The target was a putative ubiquitin from Trypanosoma, possibly a single domain of a longer protein. The site comprised a glutamate-rich helix, the turn that follows it and a neighbouring loop.

Target sequence: MLLKVKTVSNKVIQITSLTDDNTIAELKGKLEESEGIPGNMIRLVYQGKQLEDEKRLKDYQMSAGATFHMVVALRAGC

Starting antibody Fv: VH: QVQLVQSGAEVKKPGSSVKVSCKASGGSSTGYTIHWVRQAPGQGLEWIGRIDFEDGETNYNQKFKGRATITADKSTSTAYMELSSLRSEDTAVYYCARGSGYRTTLFQYWGQGTLVTVSS VL: QIQLTQSPSSLSASVGDRVTITCSASSSIILVYWYQQKPGKAPKAWIYYNSNRASGVPSRFSGSGSGTDYTLTISSLQPEDFATYYCQQTYRGKSTFGGGTKVEIK

Structure prediction before any mutation:
């Protein structure tokens, strides 16, 4: 299903290869590969809530076209 | 314990194709990527491409587009790399490698390597 | 596609020396991984996420850097550190390796 991830620089990353059975950790793996950033330092926010790695996309009742916000936890400390 | 076991050495003629297999065992059966890397004698490591085992998504080094085809069989946990139109400079050890969890970009586990020799 | 240039391509040093290997990217990147490879063997993951040692890697190995310039340092070279070291990065689903640095012990 189509997922959209918006970065702090307002870039939109499209992920199309996942289903609602996939975990948030698996979404972060796709983002690590796409953006070259540590997946464990990615925080994903959906509708004001920070998403948990062990949860599945369906646990947040997400549908195709869902938009997430991505924040990298250690960006300032690099 | 993740293990990657590759098919045996091959001797090929120029212009032919080779298909190397990489069977993964142990570890999680979901959310992993298999990379293919080669190393010519006395040379450095060269990334060929990768496949996501969950969704079949691939990416290739531009150098190998049109010649390399990477596939996966989820039922046997086996990835394949096929290289066509072989030349003598394709003589190398071909490795498969895998990350762990969402660390799909770290080549944490490596196969034993498959020597492919291309000679006239 | 991002290129990684390692320097030097080879070096020879004495046991106990401090050794520094550099990896320069053609454009700014965030993550570098390092691998150790001994002759006739597959590479081993050595440093991940710029500075984290893989399991079993001695504390004399450290990684650092940002932007385009990354380093692997061996604080006190040991005979078992004879190997070739590679840097690697991934961006947009494509990985690249540096050309390698061969470390020889005098």

Binder residues carry the prefix HC (heavy chain) or LC (light chain) and are numbered sequentially along each chain; unprefixed residues belong to the target. Every structure and every effect on binding described here was computed, not measured. Each mutant was compared with the parent sequence, the best design at that point.

In the starting model, acidic residues of HC CDR2 paired with Lys30, and HC Arg50 with Glu33. Both chains hydrogen-bonded to Glu32, while LC CDR1 covered Gly36, Ile37 and Pro38.

## Mutant 1

LC Y49R + LC Y91H was predicted to be strongly damaging, leaving no reliable binding pose. LC Tyr49 had hydrogen-bonded to Glu32 and rested on Pro38, while LC Tyr91 lay against Glu35. Arginine could in principle pair with Glu32, but may be a poor substitute for an aromatic face against proline.

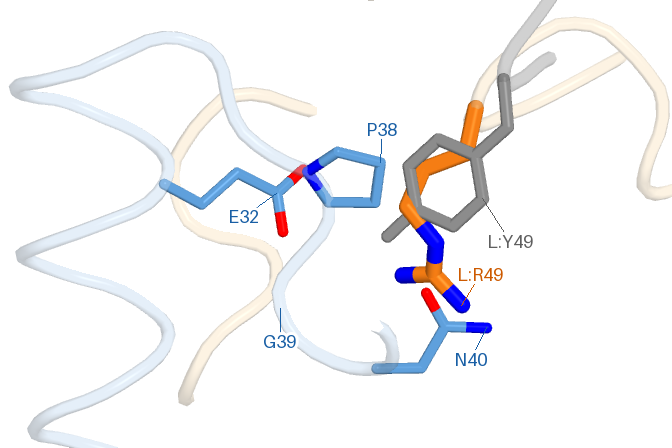
LC Y49R beside Glu32 and Pro38, with the old side chain gray, the new one orange and target residues blue. Only one of the repeated predictions is pictured each time, with dashes for its possible hydrogen bonds; some don't hold up in repeat predictions, and the text doesn't count them.

## Mutant 2

With HC T30S + LC L31D + LC Y91V, the modelled interface deteriorated sharply, and the antibody could not be placed with confidence. HC Thr30 had made no lasting contact, so the likelier causes were the charge replacing LC Leu31 over the nonpolar Gly36–Pro38 turn, or the loss of the ring against Glu35.

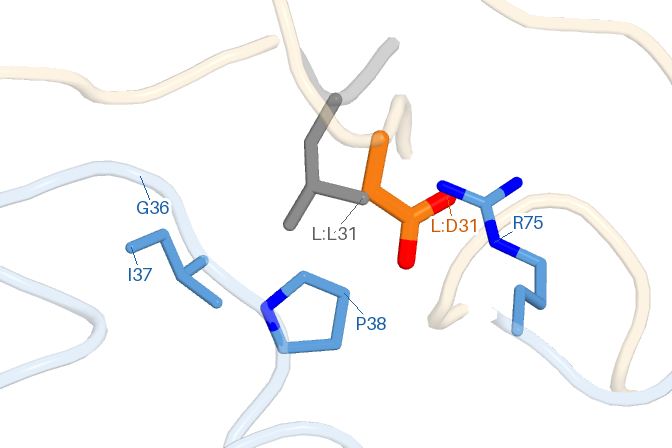
LC L31D beside Gly36, Ile37 and Pro38.

## Mutant 3

LC I30P + LC Y49L was predicted to be severely damaging, and no dependable complex emerged. LC Ile30 had touched Ile37, and proline may have distorted its loop. Leucine at LC 49 could not supply tyrosine's hydrogen bond to Glu32.

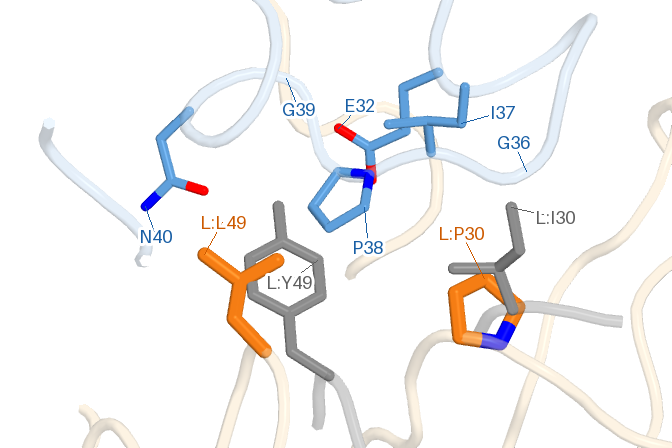
LC I30P + LC Y49L near Glu32, Ile37 and Pro38.

## Mutant 4

HC T105P + LC R92P caused a large deterioration in the model, leaving the pose uncertain. HC Thr105 had hydrogen-bonded to Glu32. LC Arg92 had formed a salt bridge with Glu35 and main-chain hydrogen bonds with Glu33 and Ser34. Proline lacks an amide hydrogen and restricts the backbone, so either edit could have disturbed this network.

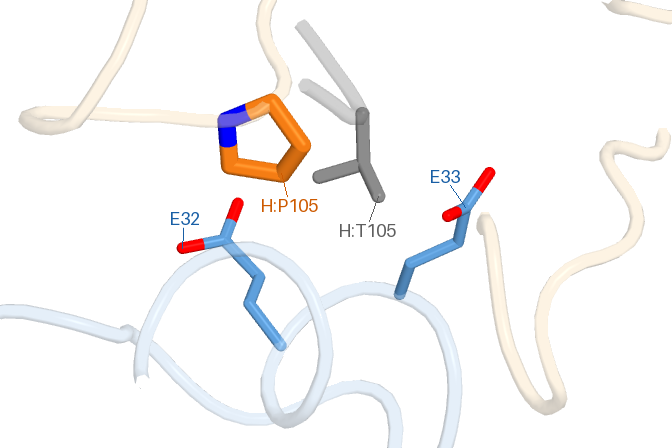
HC T105P, superimposed on the parent pose, with Glu32 and Glu33.

## Mutant 5

The prediction for HC T105R + LC L31P was also strongly damaging, with no credible pose. HC Thr105 had fitted against Glu32 and Glu33, where arginine may have been too bulky despite its complementary charge. Proline at LC 31 may also have spoiled the cover over Gly36–Pro38.

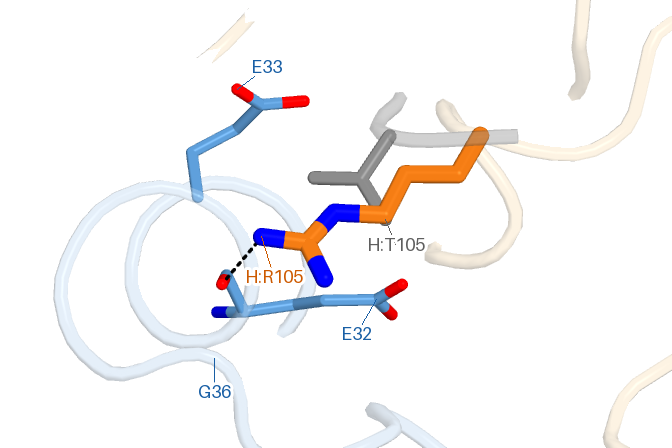
HC T105R with Glu32, Glu33 and Gly36.

## Mutant 6

On introducing HC Y102W + LC Y49S, the modelled interface deteriorated greatly and lost its defined arrangement. HC Tyr102 had lain against Ala25, Lys28, Gly39 and Asn40, where a larger ring might not fit. Serine at LC 49 kept a hydroxyl but lacked tyrosine's reach and packing surface.

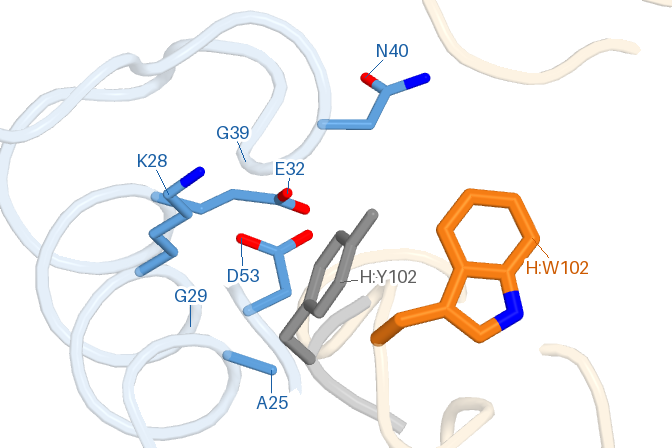
HC Y102W, superimposed on the parent pose, among Ala25, Lys28, Gly39 and Asn40.

## Mutant 7

LC Y49W + LC T90R was predicted to be advantageous, and both edits entered the parent sequence. LC Trp49 preserved the hydrogen bond to Glu32 and spread over Pro38, Gly39 and Asn40, while HC Tyr102 left the last two. Indole, like phenol, combines a donor with a flat face, but offers more surface. LC Arg90 only grazed Glu33, where threonine had packed, and HC Gly31 gained a backbone hydrogen bond to Lys30. The contacts pointed to tryptophan, although the edits were not separated.

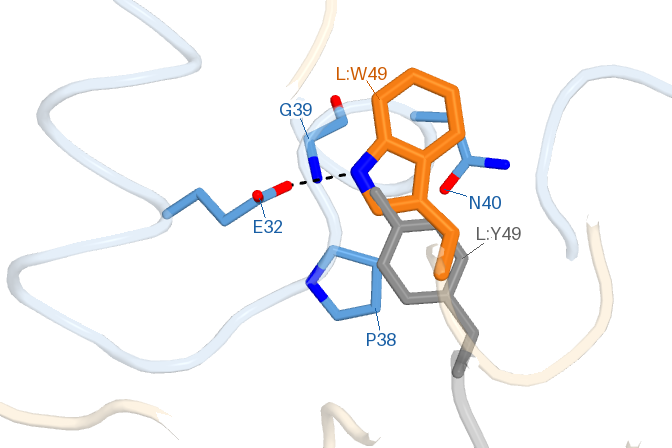
LC Y49W with Glu32, Pro38, Gly39 and Asn40.

## Mutant 8

HC T104N + LC W49L was predicted to be highly damaging and gave no trustworthy pose. Both original residues had hydrogen-bonded to Glu32. Asparagine would reposition one donor, and leucine removed the other along with its aromatic surface.

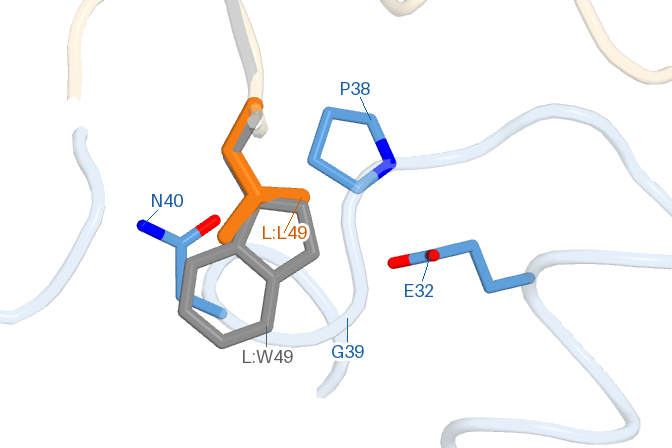
LC W49L, superimposed on the parent pose, with Glu32 and Pro38–Asn40.

## Mutant 9

The modelled interface deteriorated markedly with HC D55Y + LC I30S + LC Y91L. HC Tyr55 exchanged aspartate's hydrogen bond to Thr16 for one to the Met1 backbone and lay along Thr16–Thr19. LC Ser30 lost the packing against Pro38, whereas LC Leu91 still met Glu35. New hydrogen bonds formed to Lys30 and Glu33, but HC Arg50 lost its salt bridge to Glu33. The added contacts apparently did not make up for those displaced.

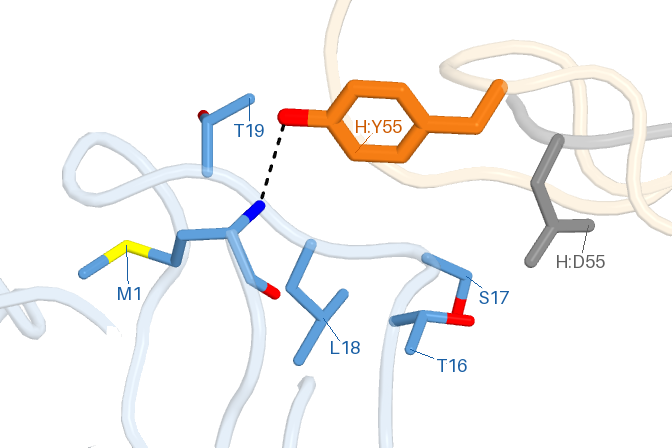
HC D55Y with Met1 and Thr16–Thr19.

## Mutant 10

With HC R103P + LC I30L + LC N52S, the modelled interface improved, and this mutant became the parent sequence. The contacts did not explain the gain. Neither residue at HC 103 engaged the target steadily, LC Leu30 only brushed the turn where isoleucine had packed, and LC Ser52 gave up a marginal contact with Asn40. Proline may have helped to preorganize HC CDR3.

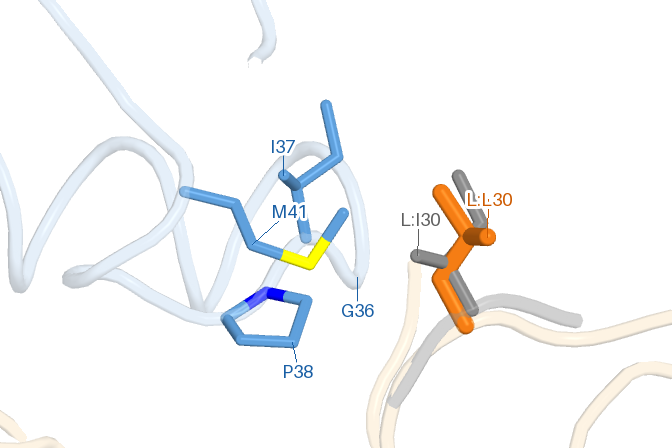
LC I30L near Gly36, Ile37 and Pro38.

## Mutant 11

HC G31A + LC W49Y was predicted to be damaging. HC Ala31 touched Glu26 but lost glycine's backbone bond to Lys30. LC Tyr49 retained the bond to Glu32 but no longer covered Gly39. Elsewhere, HC CDR1 gained hydrogen bonds to Glu26 and Glu33, while HC Thr105 withdrew from Glu33. The result was consistent with a preference for the broader indole, without isolating it.

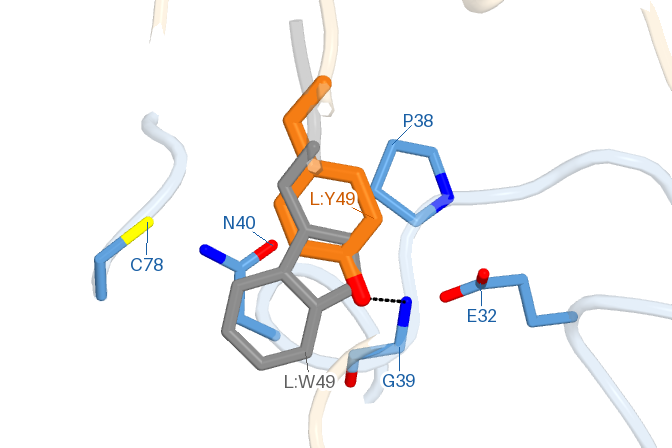
LC W49Y with Glu32 and Pro38–Asn40.

## Mutant 12

For HC T105R + LC S52E + LC R92P, the predicted damage was severe, and no pose was well supported. HC Thr105 had nestled against Gly29, Glu32 and Glu33, and LC Arg92 had bonded to the target backbone; both replacements had appeared in earlier damaging combinations. LC Glu52 added negative charge at a noncontacting position near an already acidic site.

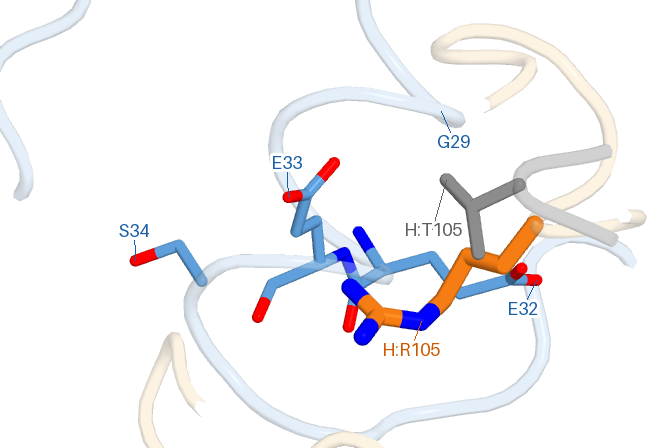
HC T105R, superimposed on the parent pose, with Gly29, Glu32 and Glu33.

## Mutant 13

HC T33V + HC T105P was predicted to be advantageous and was carried forward. HC Val33, like threonine, only skimmed Lys30 and Glu33. HC Pro105 kept the packing against Gly29, Glu32 and Glu33 but gave up the hydrogen bonds to Glu32, and the HC Gly31 bond to Lys30 also disappeared. A compact, rigid fit may have outweighed these losses. This cast suspicion on LC R92P in mutant 4, although the parent sequence had since changed.

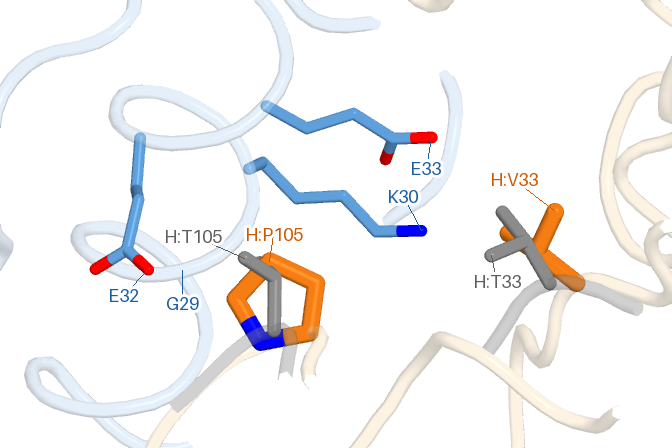
HC T33V + HC T105P with Gly29, Lys30, Glu32 and Glu33.

## Mutant 14

HC R50K + HC D52A + LC Y33N made the modelled interface deteriorate steeply, with no reliable placement. The edits affected the salt bridge from HC Arg50 to Glu33, the bonds from HC Asp52 to Lys30 and Ser17, and the hydrogen bond from LC Tyr33 to Glu32. Alanine could not replace a carboxylate, and lysine and asparagine may have lacked the necessary geometry.

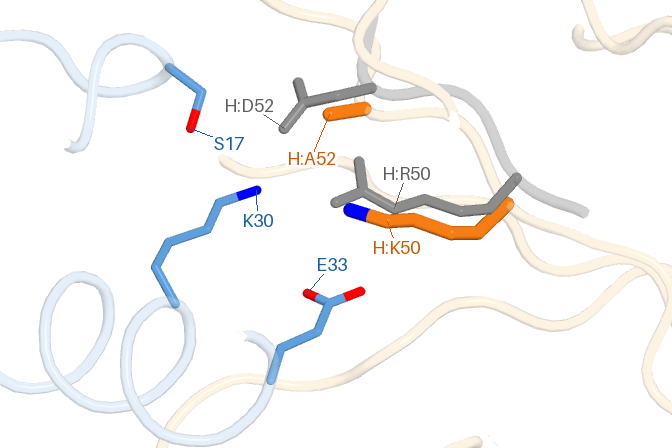
HC R50K + HC D52A with Ser17, Lys30 and Glu33.

## Mutant 15

HC P105R + LC S51T + LC G93A was predicted to be strongly damaging, leaving the complex ill defined. Arginine may have crowded the helix where HC Pro105 had packed. LC Gly93 had bonded to the Glu33 main chain, possibly in a conformation unfavorable to alanine. LC Ser51 had made no persistent contact.

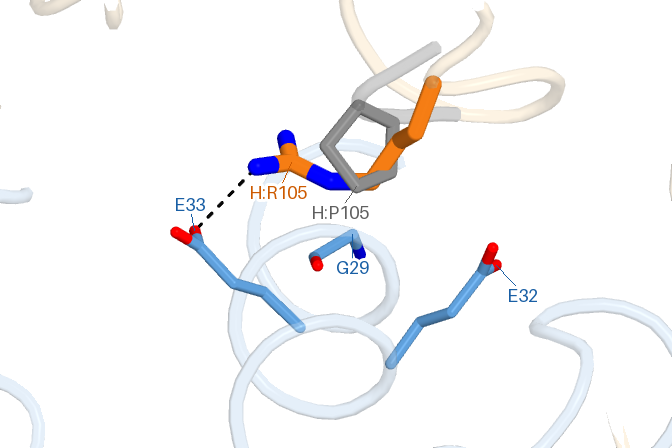
HC P105R with Gly29, Glu32 and Glu33.

## The resulting design

Mutant 13 was the best design overall, carrying HC T33V + HC R103P + HC T105P + LC I30L + LC Y49W + LC N52S + LC T90R. Its modelled interface was greatly improved over the start and was predicted with moderate confidence.

Final sequence: VH: QVQLVQSGAEVKKPGSSVKVSCKASGGSSTGYVIHWVRQAPGQGLEWIGRIDFEDGETNYNQKFKGRATITADKSTSTAYMELSSLRSEDTAVYYCARGSGYPTPLFQYWGQGTLVTVSS VL: QIQLTQSPSSLSASVGDRVTITCSASSSILLVYWYQQKPGKAPKAWIYWNSSRASGVPSRFSGSGSGTDYTLTISSLQPEDFATYYCQQRYRGKSTFGGGTKVEIK

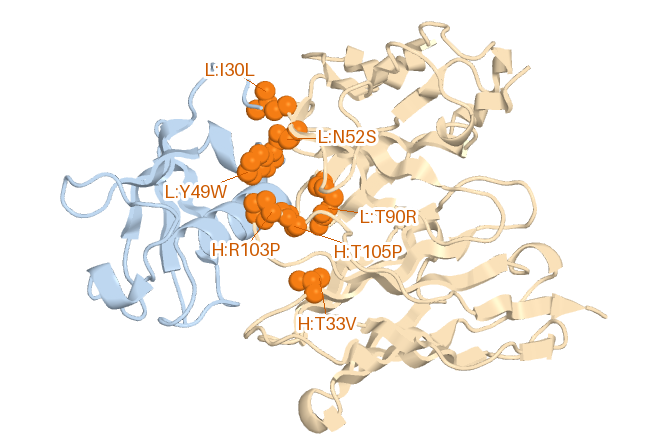
The final complex, with the target pale blue, the binder pale orange and side chains differing from the start as orange spheres.

The predictions favored surrounding Glu32 with hydrogen-bond donors (HC Thr104, LC Tyr33 and LC Trp49), pairing Glu33 with arginines (HC Arg50 and, in the final model, LC Arg90), and meeting Lys30 with the carboxylate of HC Asp52. Small polar HC Asp55 suited Thr16 and Ser17. The surface around Pro38 was best covered by a broad aromatic donor at LC 49 and a hydrophobic residue at LC 31, while the helix face accepted a compact residue at HC 105.

Because edits always came in groups, the features to avoid remained inferences: arginine at HC 105, nonaromatic residues at LC 49, charge or proline at LC 31, loss of the HC CDR2 salt bridges, and edits at LC 92 or LC 93 that could disturb main-chain pairing with Glu33 and Ser34.